The target is a bacterial response regulator receiver domain-containing protein.

Target sequence: MDRTPLILLAERDPYAADFTEHFLRTEGYEVNRVLSAEDALTSAAENPPDVVVVDLLISGANGQRLCSQLLERTRAAVIAISSLASAEAAYSVGAAAFLQKPIEPLELVTEVQKMLNPDAPYPEGKQP

Starting antibody Fv, numbered sequentially along its heavy (H:) and light (L:) chains: VH: QVQLVESGGGVVQPGGSLRLSCAASGFTLERYIMHWVRQVPGKGLEWVAIIFGSGDRTYYADSVQGRFTISRDNSKKTLFLRMNSLRAEDTAVYYCAKGDPYLLAMDYWGQGTLVTVSS VL: DIQMTQSPSTLSASVGDRVTITCRASQGVHFLLAWYQQKPGKAPKLLIYKASSLQSGVPSRFSGSGSGTEFTLTITSLQPEDFATYYCQQASFPYTFGQGTKVEIK

Folding the sequences together gives this model.
């Protein structure tokens, strides 16, 4: 890619959103963060993301519906996150990955890297 | 260029076990969702098993749950399907297939390997 | 599990014909639908993903449409190489295939 990848982070909890945004930016990504499903759809239309990280408990809509809408309307892959054990619910709407909270920073970054550069070799000694 | 090559098929008696291999090249195996899909000769396709890139989560069709195990060895770039307690209805050609997170579909398939379960 | 039902099961057609195959899901699968072509003795080949997107290298005479529970694959001018069996597959986990539609020469 010739430009900085854009991550859309849809997370209803402002504290969790601040934390997650921080370590995504530390890895060199641009981040658009939103706290509601309506804002996620608006942000995606205005600034199409490369990857979306969606909390399935997002405010203003069912998070599964939001994942489906984002996958239909963008070329992004979706990483679903939740405090609930919701992997099957995430996969049923086409999410490529699911992470249960609390999010381990390295695990999230690894999943984002996989979506953005799926053919790049892992660095020697690093494990997913 | 993506390539998938299955091996390990053969004739086995009911109740027996068999391990299929799928050699993968042209992509980083551990980063992709991978599938096994089977087809009884002359019949339709049946999804069998999935392994996700994230956390190596695995899921199985009801017909094989508890008997089959999907796994991979990233250092050997090989996907596996271990089949235990084989039944006559497991007789099929077994394909491995690569998933794609942006296409949400199986974009590359191997040539298949035949498993025959007969007494 | 989501059952996928294809119609027709077998279709006889001539070169140049417009061919339409339908696939119906027992529950909504949004746009999570793929179409595959399979020739005898060969593995399936991806044609259409996300209901309507054409896979790279697939001729433009193939097209897909639909969402939710009803989907259509159309071949606008059937060629000799298009005589094959076609499968739909839903990706609203867990995955299932339609029973297939065999397109035969008339």
């Amino acid at each position: 890619m010739d430009r900085t990848p854009l991550i859309l982070l849809a997370e209803r909890d402002p504290y969790a959103a601040d934390f997650t945004e921080h370590f995504l930016r530390t890895e060199g990504y641009e981040v658009n963060r939103v706290l509601s499903a309506e804002d996620a759809l608006t942000s995606a239309a205005e600034n199409p993301p490369d990857v979306v990280v969606v909390d399935l408990l997002i405010s203003g809509a069912n998070g599964q519906r939001l994942c489906s809408q984002l996958l239909e309307r963008t070329r992004a892959a979706v990483i679903a996150i939740s405090s609930l054990a919701s992997a099957e619910a995430a996969y049923s709407v086409g999410a490529a990955a699911f992470l249960q909270k609390p999010i381990e920073p390295l695990e999230l970054v690894t999943e984002v890297q996989k979506m953005l550069n799926p053919d790049a070799p892992y660095p020697e000694g690093k494990q997913p | 260029q993506v390539q998938l090559v299955e091996s390990g098929g053969g004739v086995v008696q009911p109740g027996g076990s068999l391990r299929l291999s799928c050699a993968a090249s042209g992509f980083t195996l551990e980063r992709y969702i991978m599938h096994w899909v089977r087809q009884v000769p002359g019949k339709g396709l049946e999804w069998v098993a999935i392994i996700f890139g994230s956390g190596d989560r695995t899921y199985y069709a009801d017909s094989v749950q508890g008997r089959f195990t999907i796994s991979r060895d990233n250092s050997k770039k090989t996907l596996f399907l271990r089949m235990n307690s084989l039944r006559a209805e497991d007789t099929a050609v077994y394909y491995c297939a690569k998933g794609d997170p942006y296409l949400l579909a199986m974009d590359y398939w191997g040539q298949g390997t035949l498993v025959t379960v007969s007494s | 599990d989501i059952q996928m039902t294809q119609s027709p099961s077998t279709l006889s057609a001539s070169v140049g014909d417009r061919v339409t195959i339908t696939c119906r899901a027992s529950q909504g699968v949004h746009f999570l639908l793929a179409w595959y072509q399979q020739k005898p003795g060969k593995a399936p080949k991806l044609l259409i993903y996300k209901a309507s997107s054409l896979q790279s290298g697939v001729p433009s005479r193939f097209s897909g449409s639909g969402s939710g529970t009803e989907f259509t694959l159309t071949i606008t001018s059937l060629q000799p190489e298009d005589f094959a069996t076609y499968y739909c597959q839903q990706a609203s986990f867990p995955y299932t295939f339609g029973q297939g539609t065999k397109v035969e020469i008339k």

All structures and binding effects here were computed and would need confirming by experiment.

For the first candidate, H:G53→T with L:H30→V, the interface was predicted to bind far worse than that of the starting design, the initial reference. The backbone of H:G53 in CDR-H2 had hydrogen-bonded to target K114, while L:H30 in CDR-L1 had only grazed target S68 and V93. The candidate could not be placed reliably on the target, so neither edit could be singled out.

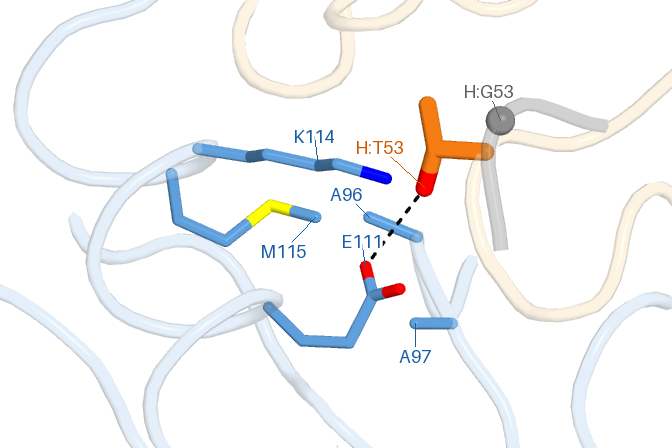
H:G53→T near target E111, K114 and M115, with the old side chain in gray, the new one in orange and target residues in blue. These views use one predicted model apiece and draw its polar contacts as dashes; the description keeps to bonds found in a majority of the models.

Probably, L:H30→V with L:F93→Y left the binder holding the target far less tightly, according to the prediction. L:F93 in CDR-L3 had rested against target E88 and Y91, and no dependable binding arrangement emerged after the edits. Tyrosine adds a hydroxyl that may have been awkward to accommodate, although the recurrence of L:H30→V also cast suspicion on that edit.

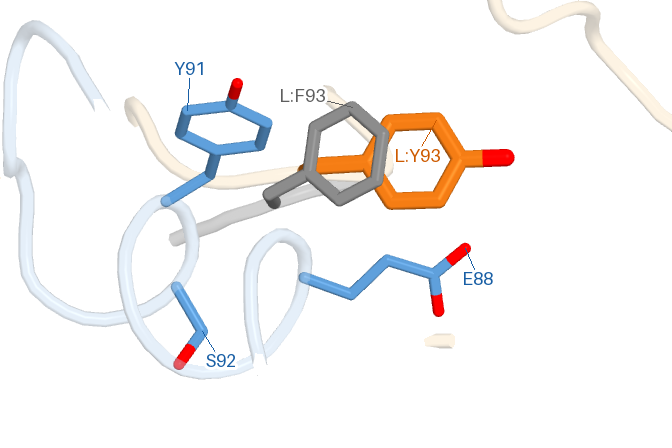
L:F93→Y overlaid on the reference pose, beside target E88, Y91 and S92.

In silico, H:G53→T with H:G55→R raised the expected affinity greatly. H:T53 kept the backbone hydrogen bond to target K114 and added a bond to E111, something glycine has no side-chain hydroxyl for. H:G55 had made no lasting contact, whereas H:R55 lay along target L99 and formed a salt bridge with E107. Arginine's long stem and charged tip plausibly suited this pairing of a greasy residue and an acid. H:I33 also gained packing against target A96, and H:S54 a hydrogen bond to the F98 backbone. Both edits entered the reference, and the fit of threonine here made L:H30→V the likelier liability in the first candidate.

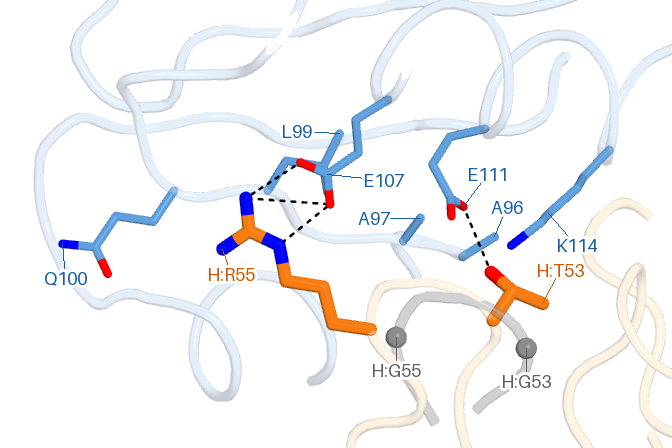
H:G53→T and H:G55→R among target L99, E107, E111 and K114.

For the H:Y32→V and L:S56→A candidate, modelled binding was much weaker. H:Y32 in CDR-H1 had only brushed target P118 and D119, and L:S56 in CDR-L2 had no persistent contact. Such sparse contacts did not explain why the model no longer settled on a pose.

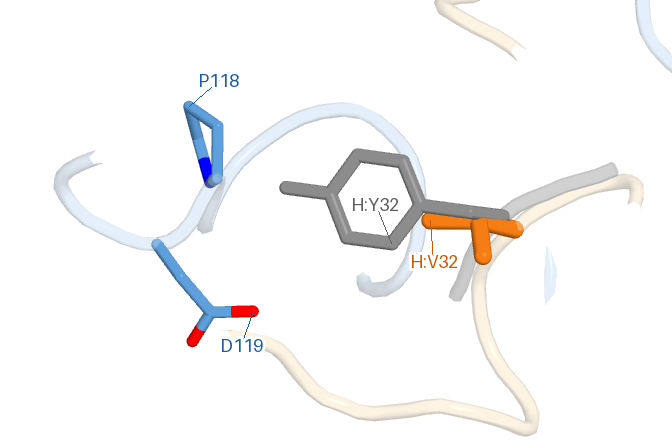
H:Y32→V overlaid on the reference pose, near target P118 and D119.

H:S54→R with H:R55→Y probably left the binder far less tightly bound, as modelled. H:S54 had bonded to the backbone of target F98 and touched L99, while H:R55 had supplied the salt bridge to E107. No trustworthy complex was obtained. Arginine may have been too large for the serine's place against the target strand, and tyrosine could not replace the charge next door.

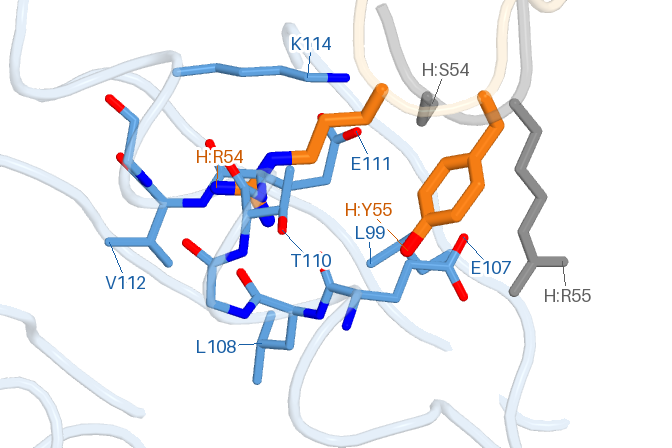
H:S54→R and H:R55→Y overlaid on the reference pose, near target L99, E107 and E111.

In silico, H:I33→Y with L:F31→Y sharply lowered the expected affinity. H:I33 in CDR-H1 had sat against target A96, and L:F31 in CDR-L1 against the helical residues L71 and E72. The candidate's placement was uncertain. Either a bulky ring beside the alanine or an extra hydroxyl beside the leucine could have disturbed the packing.

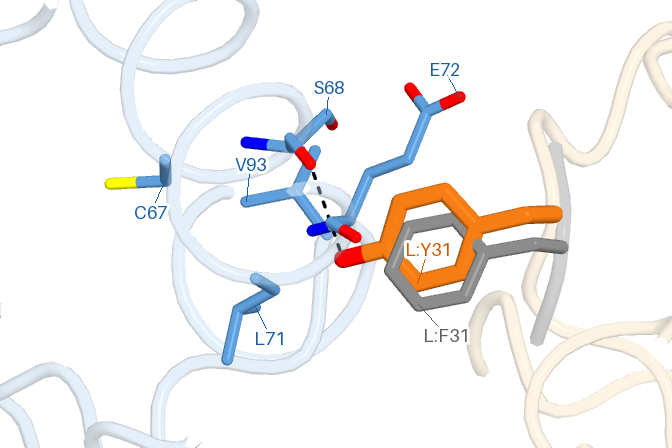
L:F31→Y beside target S68, L71 and E72.

For the H:P101→V and H:Y102→E candidate, the interface was computed to bind far worse. Both original CDR-H3 residues had leaned on target M115, and H:Y102 had also covered A76 and A77 and hydrogen-bonded to the M115 backbone. The candidate had no convincing pose. A carboxylate seemed a poor match for this nonpolar patch, and losing proline may have loosened the loop.

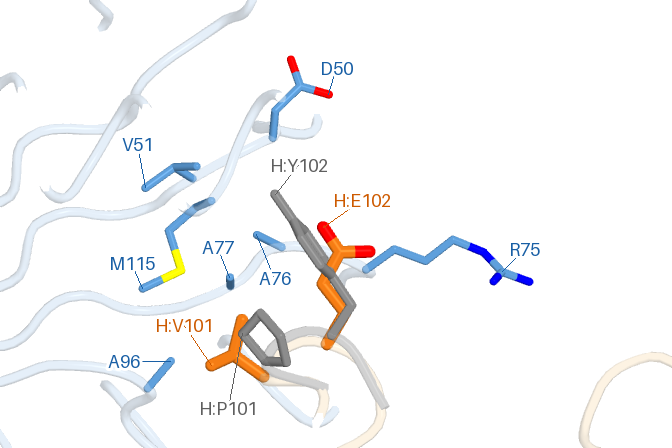
H:P101→V and H:Y102→E overlaid on the reference pose, near target A76, A77 and M115.

By the prediction, H:F27→R with H:R57→T probably left the binder gripping the target more tightly. In CDR-H1, H:F27 had merely packed against target D119, whereas H:R27 formed a salt bridge with it. Nearby, H:T28 gained contact with target Y122, and H:R31 and H:Y32 with P118. In CDR-H2, H:R57 had touched target A87 and both packed against and hydrogen-bonded to Y91, but the shorter H:T57 made no consistent contact. The new charge pair may have outweighed that loss, though the edits were not tested separately. Both were carried into the reference.

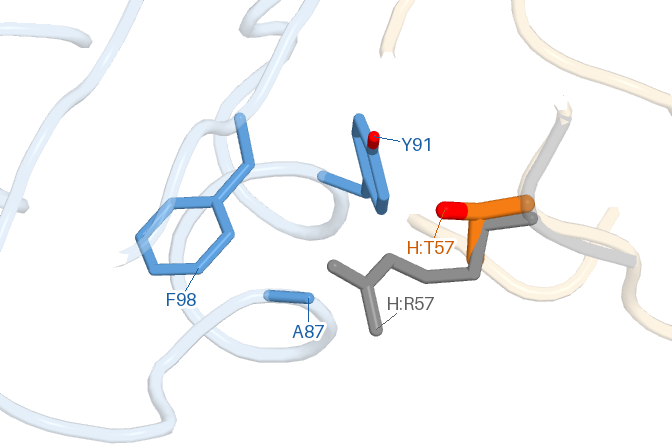
H:R57→T near target A87, Y91 and F98.

In silico, H:R55→G with L:F93→Y brought a steep drop in expected affinity. In the reference, H:R55 reached the backbones of target Q100 and P102 as well as L99 and E107, and glycine had no side chain to do so. L:F93 had still packed against target E88 and Y91. No reliable pose remained. Because the starting design had docked with glycine at H:55, the tyrosine may have shared responsibility.

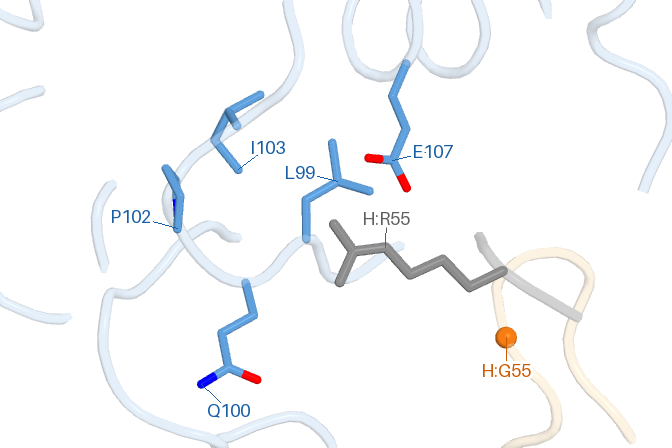
H:R55→G near target L99, Q100, P102 and E107.

For the H:L104→I and L:F31→W candidate, the interface was predicted to bind worse. In CDR-H3, isoleucine retained the leucine's contacts with target L71 and G94. L:W31, however, kept only E72 of the phenylalanine's partners and lost L71. Contacts between H:T28 and target Y122, and between L:F93 and target E88, also disappeared. The larger ring may have fitted the helix less well and shifted the binder.

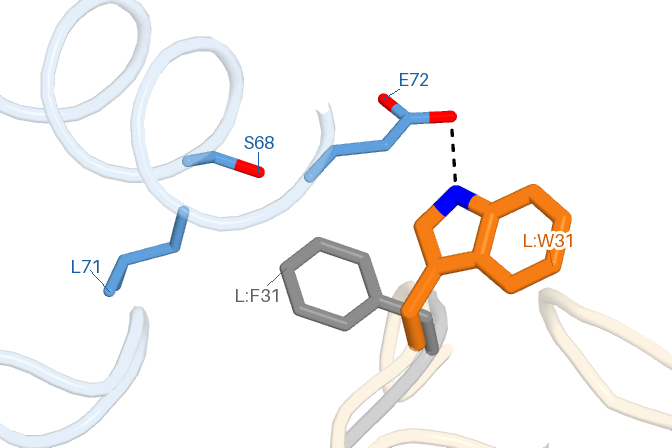
L:F31→W beside target S68, L71 and E72.

Probably, L:F31→H with L:F93→Q left the binder attached far more weakly, going by the model. These phenylalanines had covered target L71 and E72, and E88 and Y91, respectively. With both replaced by more polar side chains, the binder found no well-defined position. This suggested that nonpolar ring surface mattered at one or both sites, despite the neighbouring glutamates.

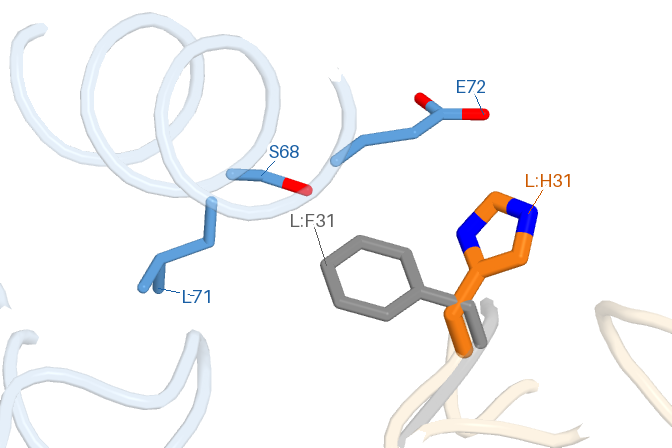
L:F31→H overlaid on the reference pose, beside target S68, L71 and E72.

In silico, H:T53→E with L:F31→R cut the expected affinity severely. H:T53 had bonded to target E111 and K114, and L:F31 had packed against L71 and E72. The binder moved to a different pose, in which H:E53 only skimmed target H22 and L:R31 target E104. In the original arrangement, glutamate would have faced the like-charged E111 and arginine would have brought a charge to L71, and either might have driven the move.

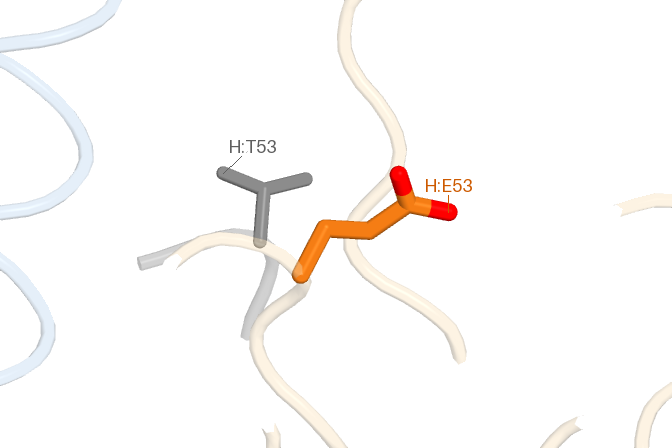
H:T53→E with the reference overlaid on the candidate's pose, where no target residue is near enough to be drawn.

For the H:E30→V and H:R55→N candidate, computed binding was weaker. H:E30 in CDR-H1 had no regular partner, and valine only just reached target K114 and P128. H:N55 made glancing contact with target L99 and E107, without the arginine's salt bridge or its bonds to the Q100 and P102 backbones. H:S54 also lost contact with L99. Asparagine appeared too short, and lacked the charge, to do the arginine's work.

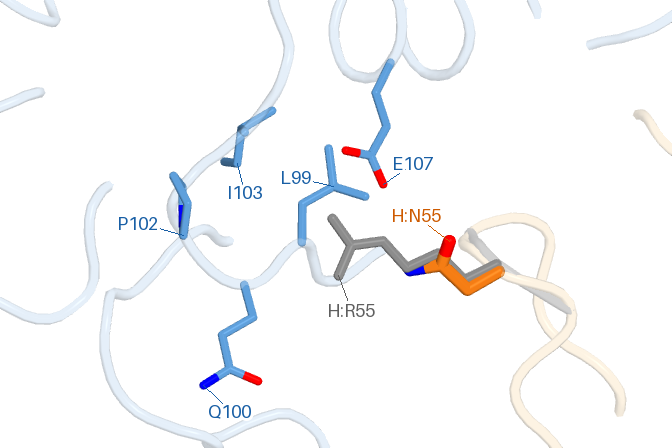
H:R55→N near target L99, Q100, P102 and E107.

H:Y32→D with H:Y102→N probably left the binder much less firmly bound, as computed. In this reference, H:Y32 packed against target P118 and hydrogen-bonded to D119, while H:Y102 covered A76, A77 and M115. The candidate could not be positioned with confidence. Aspartate may have been repelled by D119, and asparagine offered little surface to the nonpolar patch. As with the earlier replacements at these positions, loss of a ring was a plausible cause.

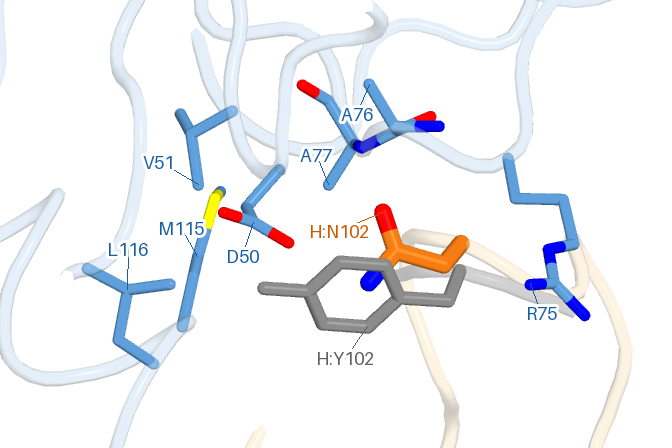
H:Y102→N overlaid on the reference pose, near target A76, A77 and M115.

In silico, H:S54→D with L:S92→Y greatly reduced the expected affinity. H:D54 preserved the serine's hydrogen bonds to target Y91 and the F98 backbone and its packing on A97, but lost L99 and E111, perhaps through repulsion from the latter. In CDR-L3, L:S92 had bonded to the backbone of target S92, which the bulkier tyrosine scarcely touched. H:T57 gained packing on target Y91, and H:Y59 a bond to the E88 backbone. Against that, H:Y32 lost target P118, H:R55 its bond to P102, and H:L104 its contact with G94, suggesting that the disturbance had spread across the interface.

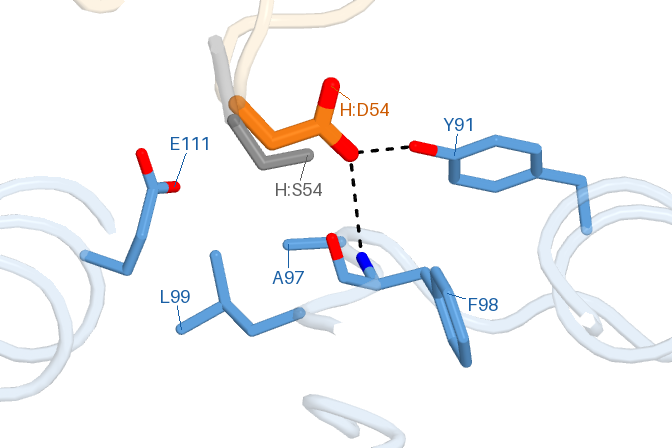
H:S54→D among target Y91, A97, F98, L99 and E111.

The best design overall carried H:F27→R, H:G53→T, H:G55→R and H:R57→T, with the light chain unchanged. It was predicted to bind far better than the start, with a confidently modelled interface.

Final sequence: VH: QVQLVESGGGVVQPGGSLRLSCAASGRTLERYIMHWVRQVPGKGLEWVAIIFTSRDTTYYADSVQGRFTISRDNSKKTLFLRMNSLRAEDTAVYYCAKGDPYLLAMDYWGQGTLVTVSS VL: DIQMTQSPSTLSASVGDRVTITCRASQGVHFLLAWYQQKPGKAPKLLIYKASSLQSGVPSRFSGSGSGTEFTLTITSLQPEDFATYYCQQASFPYTFGQGTKVEIK

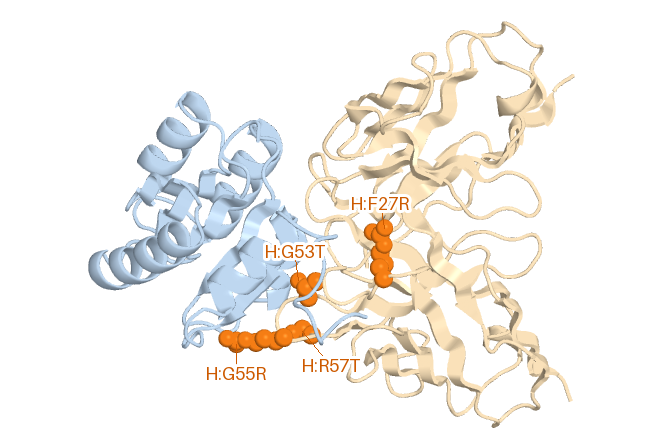
The whole final complex, with the target in pale blue, the binder in pale orange and side chains that differ from the start as orange spheres.

Since every candidate paired its edits, the preferences at single positions remained inferences. The predictions favored long, positive side chains facing the target's acids, with arginine at H:55 for E107 and at H:27 for D119. They favored small, neutral hydroxyl residues close to the target, with threonine at H:53 for E111, and serines at H:54 and L:92 for the backbones of target F98 and S92.

The best models also kept rings and nonpolar side chains over the target's hydrophobic surface. H:P101 and H:Y102 covered target M115, H:Y32 met P118, and H:I33 met A96. L:F31 and H:L104 covered target L71, while H:F52, H:Y59 and L:F93 gathered around Y91. L:H30, hydrogen-bonded to target S68 in the final model, also looked worth keeping.

The predictions argued against acids at H:32, H:53, H:54 or H:102, against bulky residues at H:33, H:54 or L:92, and against giving up the arginine at H:55. Even conservative aromatic swaps at L:31 and L:93 appeared only in candidates predicted to bind worse, so phenylalanine remained the favored choice at both.